# Side-chain replacements in a minibinder against an H-type lectin domain

The target was an H-type lectin domain-containing protein from a marine sediment metagenome.

Target sequence: MAIAEEDFGHSELVGGGVTTLHSHPGNVDVRSGVIINVTDGSFGIVQFAADPANRFANSPHVVLTLHGTSLAVDIPILSYVTTNSFEWNIHKGHGGTSHTWNIYWIATDAGSL

Starting minibinder: SNSKFGPGSHYIFKVFDEDNNELEVINDYKASGKTMEEMMELLRKKMEEFYEKHGAKDRFYTFFMEPVDDN

A model of the two together, with the target as the first chain:
Amino acid sequence: MAIAEEDFGHSELVGGGVTTLHSHPGNVDVRSGVIINVTDGSFGIVQFAADPANRFANSPHVVLTLHGTSLAVDIPILSYVTTNSFEWNIHKGHGGTSHTWNIYWIATDAGSL
Amino acid sequence: SNSKFGPGSHYIFKVFDEDNNELEVINDYKASGKTMEEMMELLRKKMEEFYEKHGAKDRFYTFFMEPVDDN
């Protein structure tokens, strides 16, 4: 019944279905995490998988953000992304006292979408 | 960049597991006179040493260098 499906959600999309509007593969690889209590001026590496067989198939898109209660202006820097890691640092945006942040990160490999 | 870390700069190496438990805190590393790239290479070396010693029990780990503020 065409009317029953016009204004409802996309029940055929649950579980990674395909529609006439677009295709959506059901195997997008999304990983996320948080690095807690990081002092500005720190630098590091997140290794996505300790066993390289579990790495992303393609270098993911990575987004970083800082969460904290500090009034300081600091910048999370993403410097190098591979299929199994990203490198980061927190640029201290002023000459004031050191501050502590949580770094939230999301890494997404949508494949060939 | 060619910028080098200043006199007295030093760092602490830390390892966290996927649940943010602090697994290892390793001694003071001098950064004075090194570039950021040289310090990143040291971090990569320490990461490799960690895997050799502890194996890969968790899905992922976080490795970083934290500055010691002694101005």
């Amino acid at each position: 019944m065409a009317i029953a499906e016009e204004d409802f959600g996309h029940s055929e999309l649950v579980g990674g279905g395909v529609t006439t509007l677009h295709s959506h593969p059901g195997n997008v690889d999304v990983r996320s995490g948080v690095i807690i209590n990081v002092t500005d001026g720190s630098f590091g590496i997140v290794q996505f998988a300790a066993d390289p067989a579990n790495r992303f198939a393609n270098s993911p898109h990575v987004v970083l953000t800082l969460h904290g209660t500090s009034l300081a202006v600091d910048i999370p820097i993403l410097s190098y992304v591979t299929t199994n890691s990203f490198e980061w640092n927190i640029h201290k945006g002023h000459g004031g006292t050191s501050h502590t942040w949580n770094i939230y990160w999301i890494a997404t490999d949508a494949g060939s979408l | 960049s060619n910028s080098k870390f200043g006199p007295g700069s030093h760092y602490i190496f830390k390892v966290f597991d996927e649940d943010n438990n602090e697994l290892e805190v390793i001694n003071d590393y001098k950064a004075s006179g090194k570039t950021m790239e040289e310090m990143m290479e040291l971090l990569r070396k320490k990461m490799e040493e960690f895997y050799e010693k502890h194996g890969a029990k968790d899905r992922f780990y976080t490795f970083f260098m934290e500055p010691v503020d002694d101005n």

Every structure and binding outcome described here came from computational prediction, not from measurement.

## The binder's tail and third strand

Trial 1 made the replacement D69->E in the binder's C-terminal tail, and it was predicted to be neutral. D69 had only grazed target S98, whereas glutamate, longer by a methylene group, formed a hydrogen bond to it. The bond brought no evident benefit, and the starting sequence remained the working design.

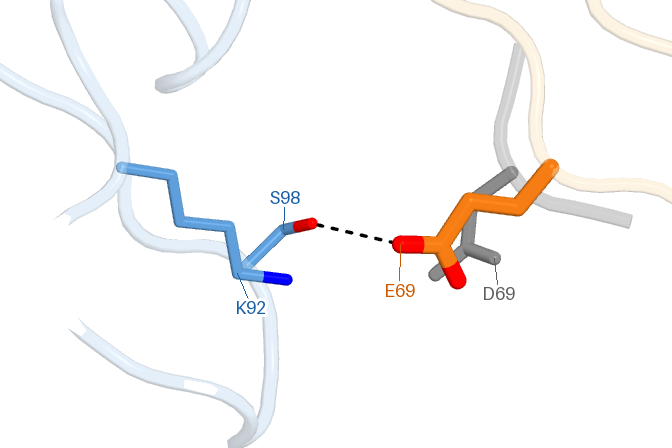
D69->E near target K92 and S98, with the old side chain in gray, the new one in orange and target residues in blue. Each close-up shows one of several predicted models, with close polar atoms joined by dashes; the discussion ignores those that don't recur across predictions.

In trial 2, T62->I in the third strand scored level with the working design and was not kept. Threonine and isoleucine are both β-branched and suit strands, and each rested against target I35. Elsewhere, binder Y51 gained a hydrogen bond to target Q47, while binder Y61 lost its backbone bond to that residue and binder F60 left target F48 and W105.

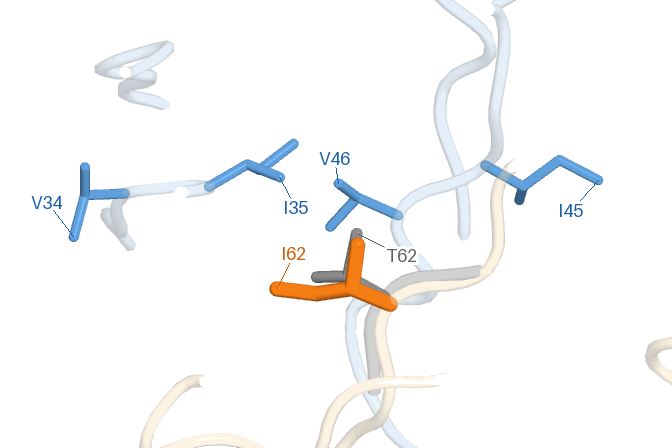
T62->I with target V34, I35, I45 and V46.

## The helix and the surrounding loops and strands

Trial 3 placed M39->F in the helix and gave a poorer predicted binder, which was discarded. M39 had lain against target F43, but the variant could not be placed reliably on the target. A rigid ring may fit badly where flexible methionine could adapt.

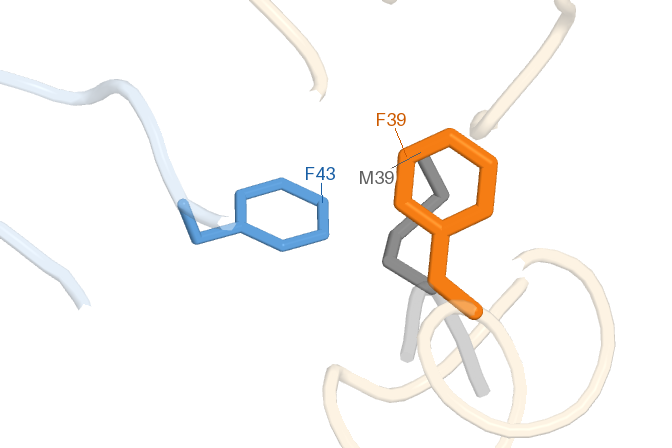
M39->F beside target F43.

Trial 4 combined Y51->F in the helix, F60->Y in the following loop and Y61->A in the third strand. Predicted binding was about unchanged, and none was retained. F51 still met target Q47 and A50, and Y60 added target G33 to the existing contacts with F48 and W105. A61 gave up the side-chain contact with target A50 but kept the backbone hydrogen bond to target Q47, which needs no ring.

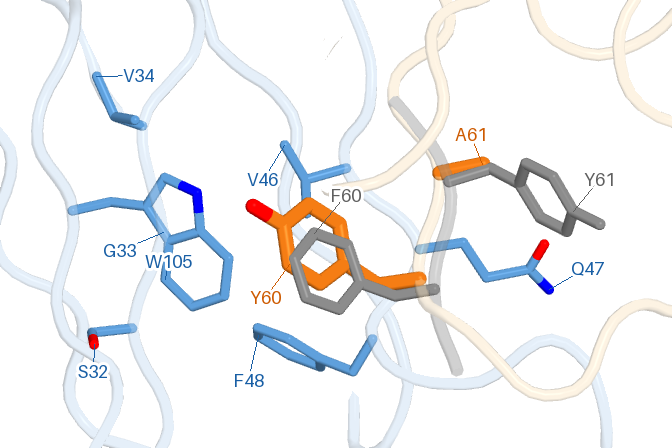
F60->Y and Y61->A among target residues including G33, Q47, F48 and W105.

The loop replacement N20->M, in trial 5, brought neither a predicted gain nor a loss and was set aside. N20 had touched target I36 and hydrogen-bonded to the backbone of target V34. Methionine lost that bond but lay against both I35 and I36 of the target, perhaps an even trade of polar for hydrophobic contact.

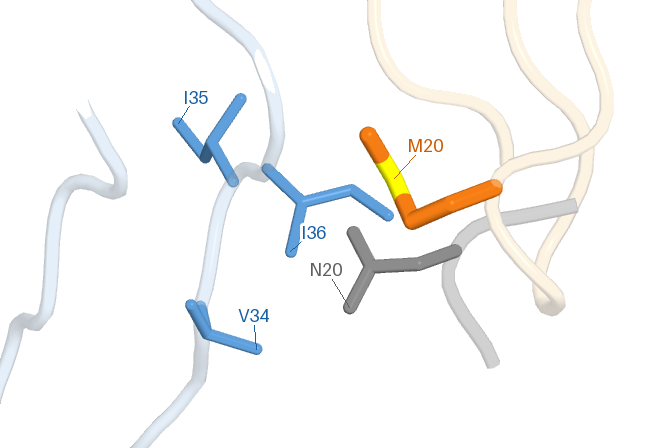
N20->M with target V34, I35 and I36.

Trial 6 made one replacement in each strand, Y11->F, K30->E and Y61->F, and the set was predicted to be neutral. F11 preserved the contact with target F43, and position 30 had no lasting target contact with either charge. Y61 had touched target A50 and paired with the backbone of target Q47, whereas F61 only brushed target V46 and Q47. The working design stayed as it was.

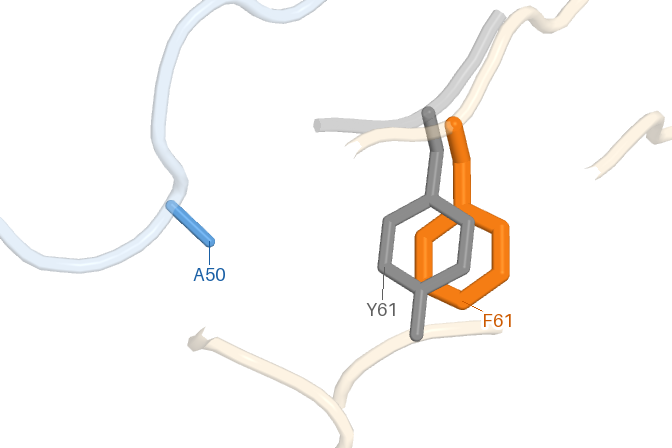
Y61->F near target A50.

Trial 7 joined Y11->A in the first strand to the loop replacements D58->E and F60->Y. The variant scored about the same as the working design and was not adopted. A11 no longer reached target F43, E58 lost a faint contact with target A50, and Y60 kept target W105 but not F48. The aromatic ring at binder position 11 therefore seemed dispensable, at least in this combination.

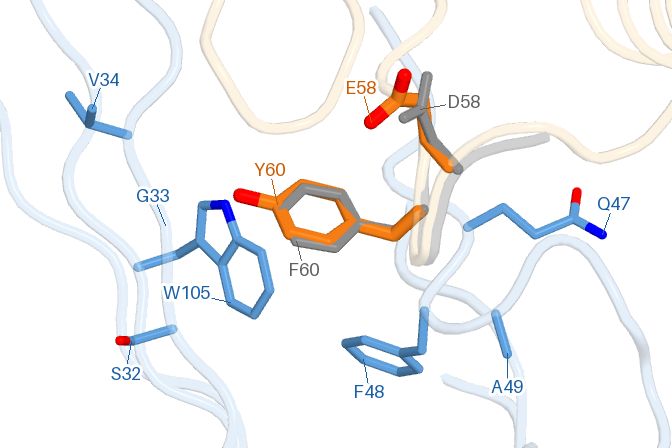
F60->Y and D58->E with target residues including Q47, F48, A49 and W105.

In trial 8, the loop replacement D58->T was predicted to be strongly deleterious and was rejected. D58 had made only glancing contact with target A50, yet the variant had no dependable binding mode. The contacts did not explain this. One possibility is that β-branched threonine disfavored a loop shape accessible to aspartate and glutamate.

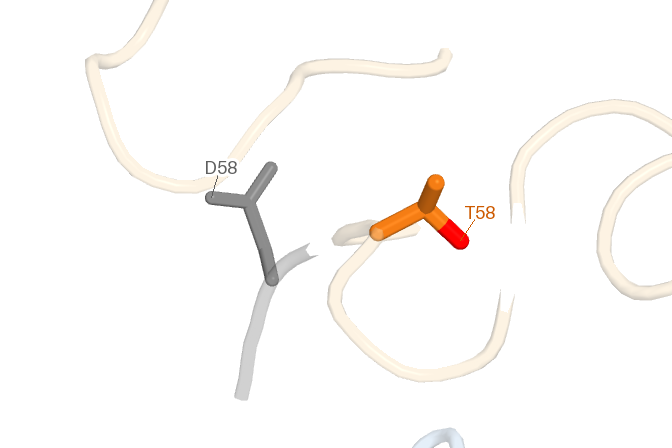
D58->T, with the variant laid onto the earlier design's pose and no target residue close enough to draw.

## Along the target strand from F43 to Q47

Trial 9 introduced F63->Y in the third strand, and the variant was a better predicted binder. F63 had paired with target I45 through the backbone. Tyrosine kept that pairing, leaned against target Q47 and hydrogen-bonded to it. A hydroxyl suits a glutamine amide, which plausibly helped in this setting, although binder Y51 also gained a bond to the backbone of target A50, and binder A56 met target D51. The Y63 variant became the working design.

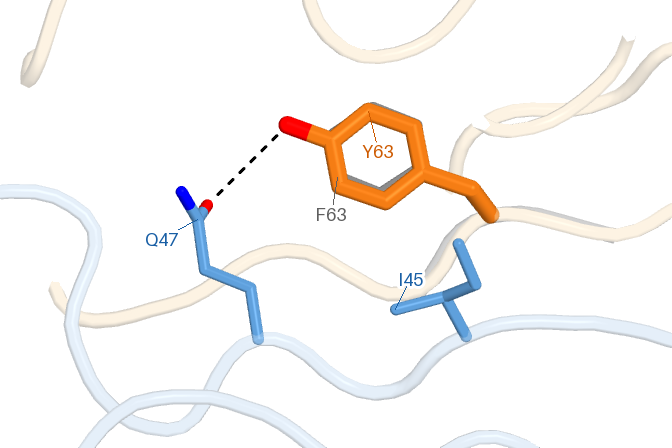
F63->Y with target I45 and Q47.

Trial 10 combined L43->W in the helix, D58->Y in the loop and Y61->I in the third strand. It scored far below the working design and was dropped. Binder L43 had sat over target F43, G44 and I45, where glycine's lack of a side chain may leave a shallow hollow too small for tryptophan. However, the variant's placement was uncertain, and the other replacements, both near target A50, could equally have been responsible.

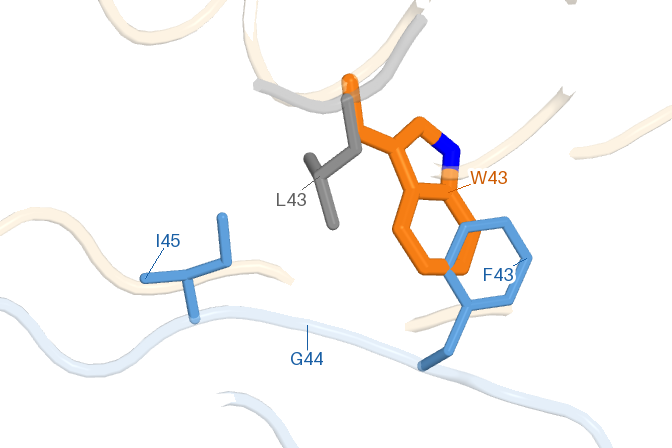
L43->W against target F43, G44 and I45, with the variant laid onto the earlier design's pose.

In trial 11, M40->A in the helix, A56->K in the loop and E66->I in the third strand produced a large predicted loss, and none was kept. Binder M40 had touched target F43 and E87, binder A56 had met target A50 and D51, and binder E66 had hydrogen-bonded to target T39. No trustworthy complex emerged for the variant. Lost hydrophobic surface, crowding by lysine and isoleucine's lack of a polar group were all plausible causes.

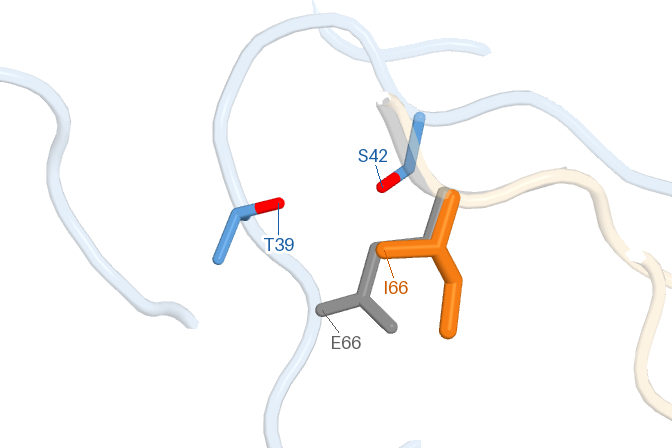
E66->I with target T39 and S42.

Trial 12 tested Y61->F alone in the third strand. The variant was predicted to bind worse, so tyrosine stayed. Like Y61, F61 paired with the backbone of target Q47 and touched target A50. Elsewhere, binder A56 lost target A50 while binder M40 regained target I45. These small shifts offered no clear explanation.

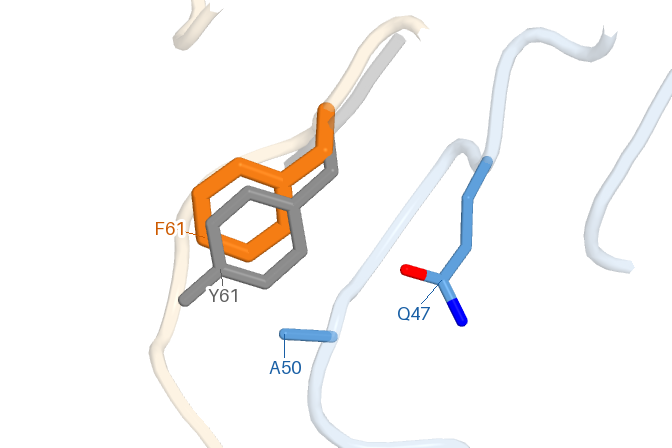
Y61->F with target Q47 and A50.

Trial 13 put M39->A and L43->Y in the helix and A56->R in the loop. The result was a much poorer predicted binder and was not pursued. Binder M39 and L43 had both met target F43, and binder A56 had lain beside target A50 and D51, but the new contacts could not be modelled with confidence. A bulky aromatic at position 43 recalled trial 10, and a long basic residue at 56 recalled trial 11, though neither was ever tested alone.

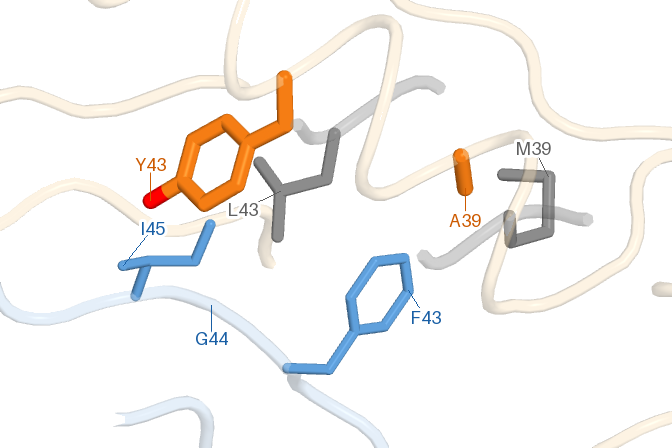
L43->Y and M39->A with target F43, G44 and I45.

## The third strand and its neighbors near target W105 and I35

Trial 14 combined F60->M in the loop, the reversion Y63->F in the third strand and D69->E in the tail. It gave a large predicted gain, and all three entered the working design. Just beforehand, F60 had touched only target F48, whereas M60 reached target V46, F48 and W105. F63 lost the hydrogen bond to target Q47 but stayed against it, and E69 bonded to target S98. Binder F16 also gained contact with target I35.

Flexible methionine may have fitted the hydrophobic patch better than a ring. That inference was attractive because E69 alone had been neutral and F63 had earlier scored below Y63, but no variant isolated M60.

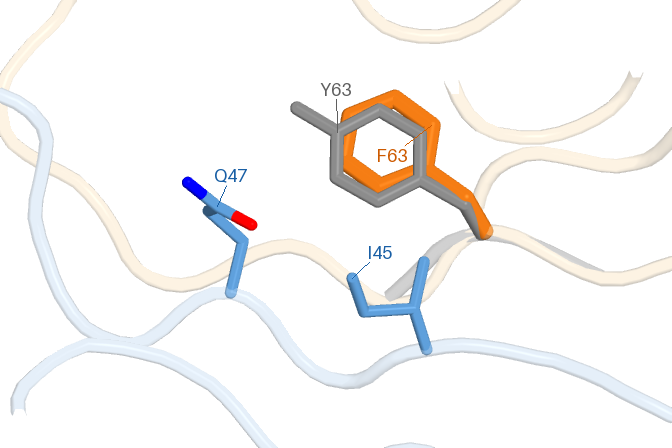
Y63->F with target I45 and Q47.

Trial 15 made F16->R in the first strand, S32->E in a loop and Y61->F in the third strand. Together they were predicted to be beneficial and were carried forward. F16 had rested on target I35, whereas R16 hydrogen-bonded to the backbone of target I36, a role suited to arginine's reach and donor groups. Position 32 stayed out of steady contact, and F61 kept the backbone pairing with target Q47.

In the binder loop, K57 took over from D58 in bonding to the backbone of target A50, and D58 no longer sat close to the like charge of target D51. Either the arginine bond or this shift could have helped. Since Y61->F alone had been deleterious, its cost was presumably outweighed or depended on its surroundings.

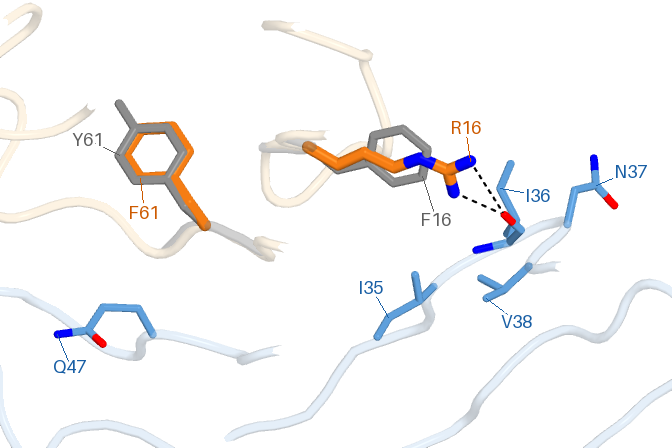
F16->R and Y61->F with target I35, I36, N37, V38 and Q47.

Trial 16 brought together K30->P in the second strand, R59->K in the loop and T62->I in the third strand. The variant scored on a par with the working design and did not replace it. Position 30 still lacked a steady target partner, and K59, like R59, only skimmed target Q47, F48 and A49. I62 kept target I35 and added target V46, without evident benefit to the set.

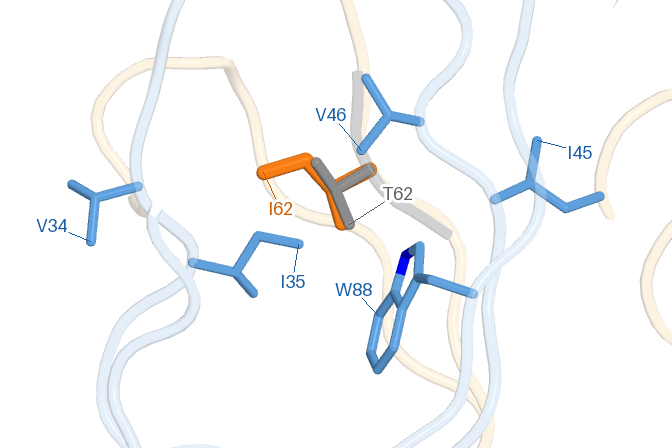
T62->I with target V34, I35, I45, V46 and W88.

## The interface as a whole

The best design came from trial 15 and was predicted to bind far better than the start, with a confidently modelled interface. It carried F16->R, S32->E, F60->M, Y61->F and D69->E.

Final sequence: SNSKFGPGSHYIFKVRDEDNNELEVINDYKAEGKTMEEMMELLRKKMEEFYEKHGAKDRMFTFFMEPVEDN

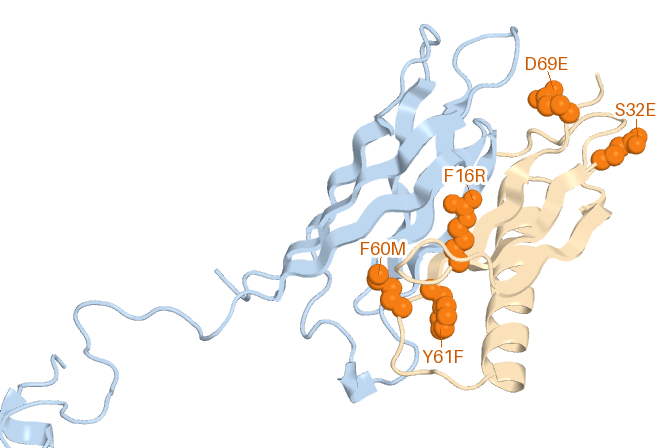
The whole final complex, with the target in pale blue, the binder in pale orange and side chains that differ from the start as orange spheres.

The predictions favored a binder strand that paired through its backbone, at positions 61, 63 and 65, with target Q47, I45 and F43. Beside it, they favored aliphatic helix side chains: binder M36, M39, M40, L43 and M47 covered the same stretch of target, while binder R44 formed a salt bridge with target E87. Binder F64 met target V38 and W88, and position 63 suited an aromatic ring, with a hydroxyl helpful in one setting but not required.

The best-scoring combination also placed a flexible hydrophobic residue at 60 against target V46, F48 and W105. Around the rim it used hydrogen-bond donors at 16 and 20 for the target backbone at V34 and I36, and glutamates at 66 and 69 for target T39 and S98. Many of these roles were read from the model without being tested singly, and binder positions 11, 20, 30 and 62 tolerated the replacements tried.

The predictions argued against phenylalanine at binder position 39, threonine at 58 and Y61->F on its own. Less certainly, they disfavored large aromatics at 43, long basic residues at 56, alanine at 39 or 40, and isoleucine at 66, all of which appeared only in combinations.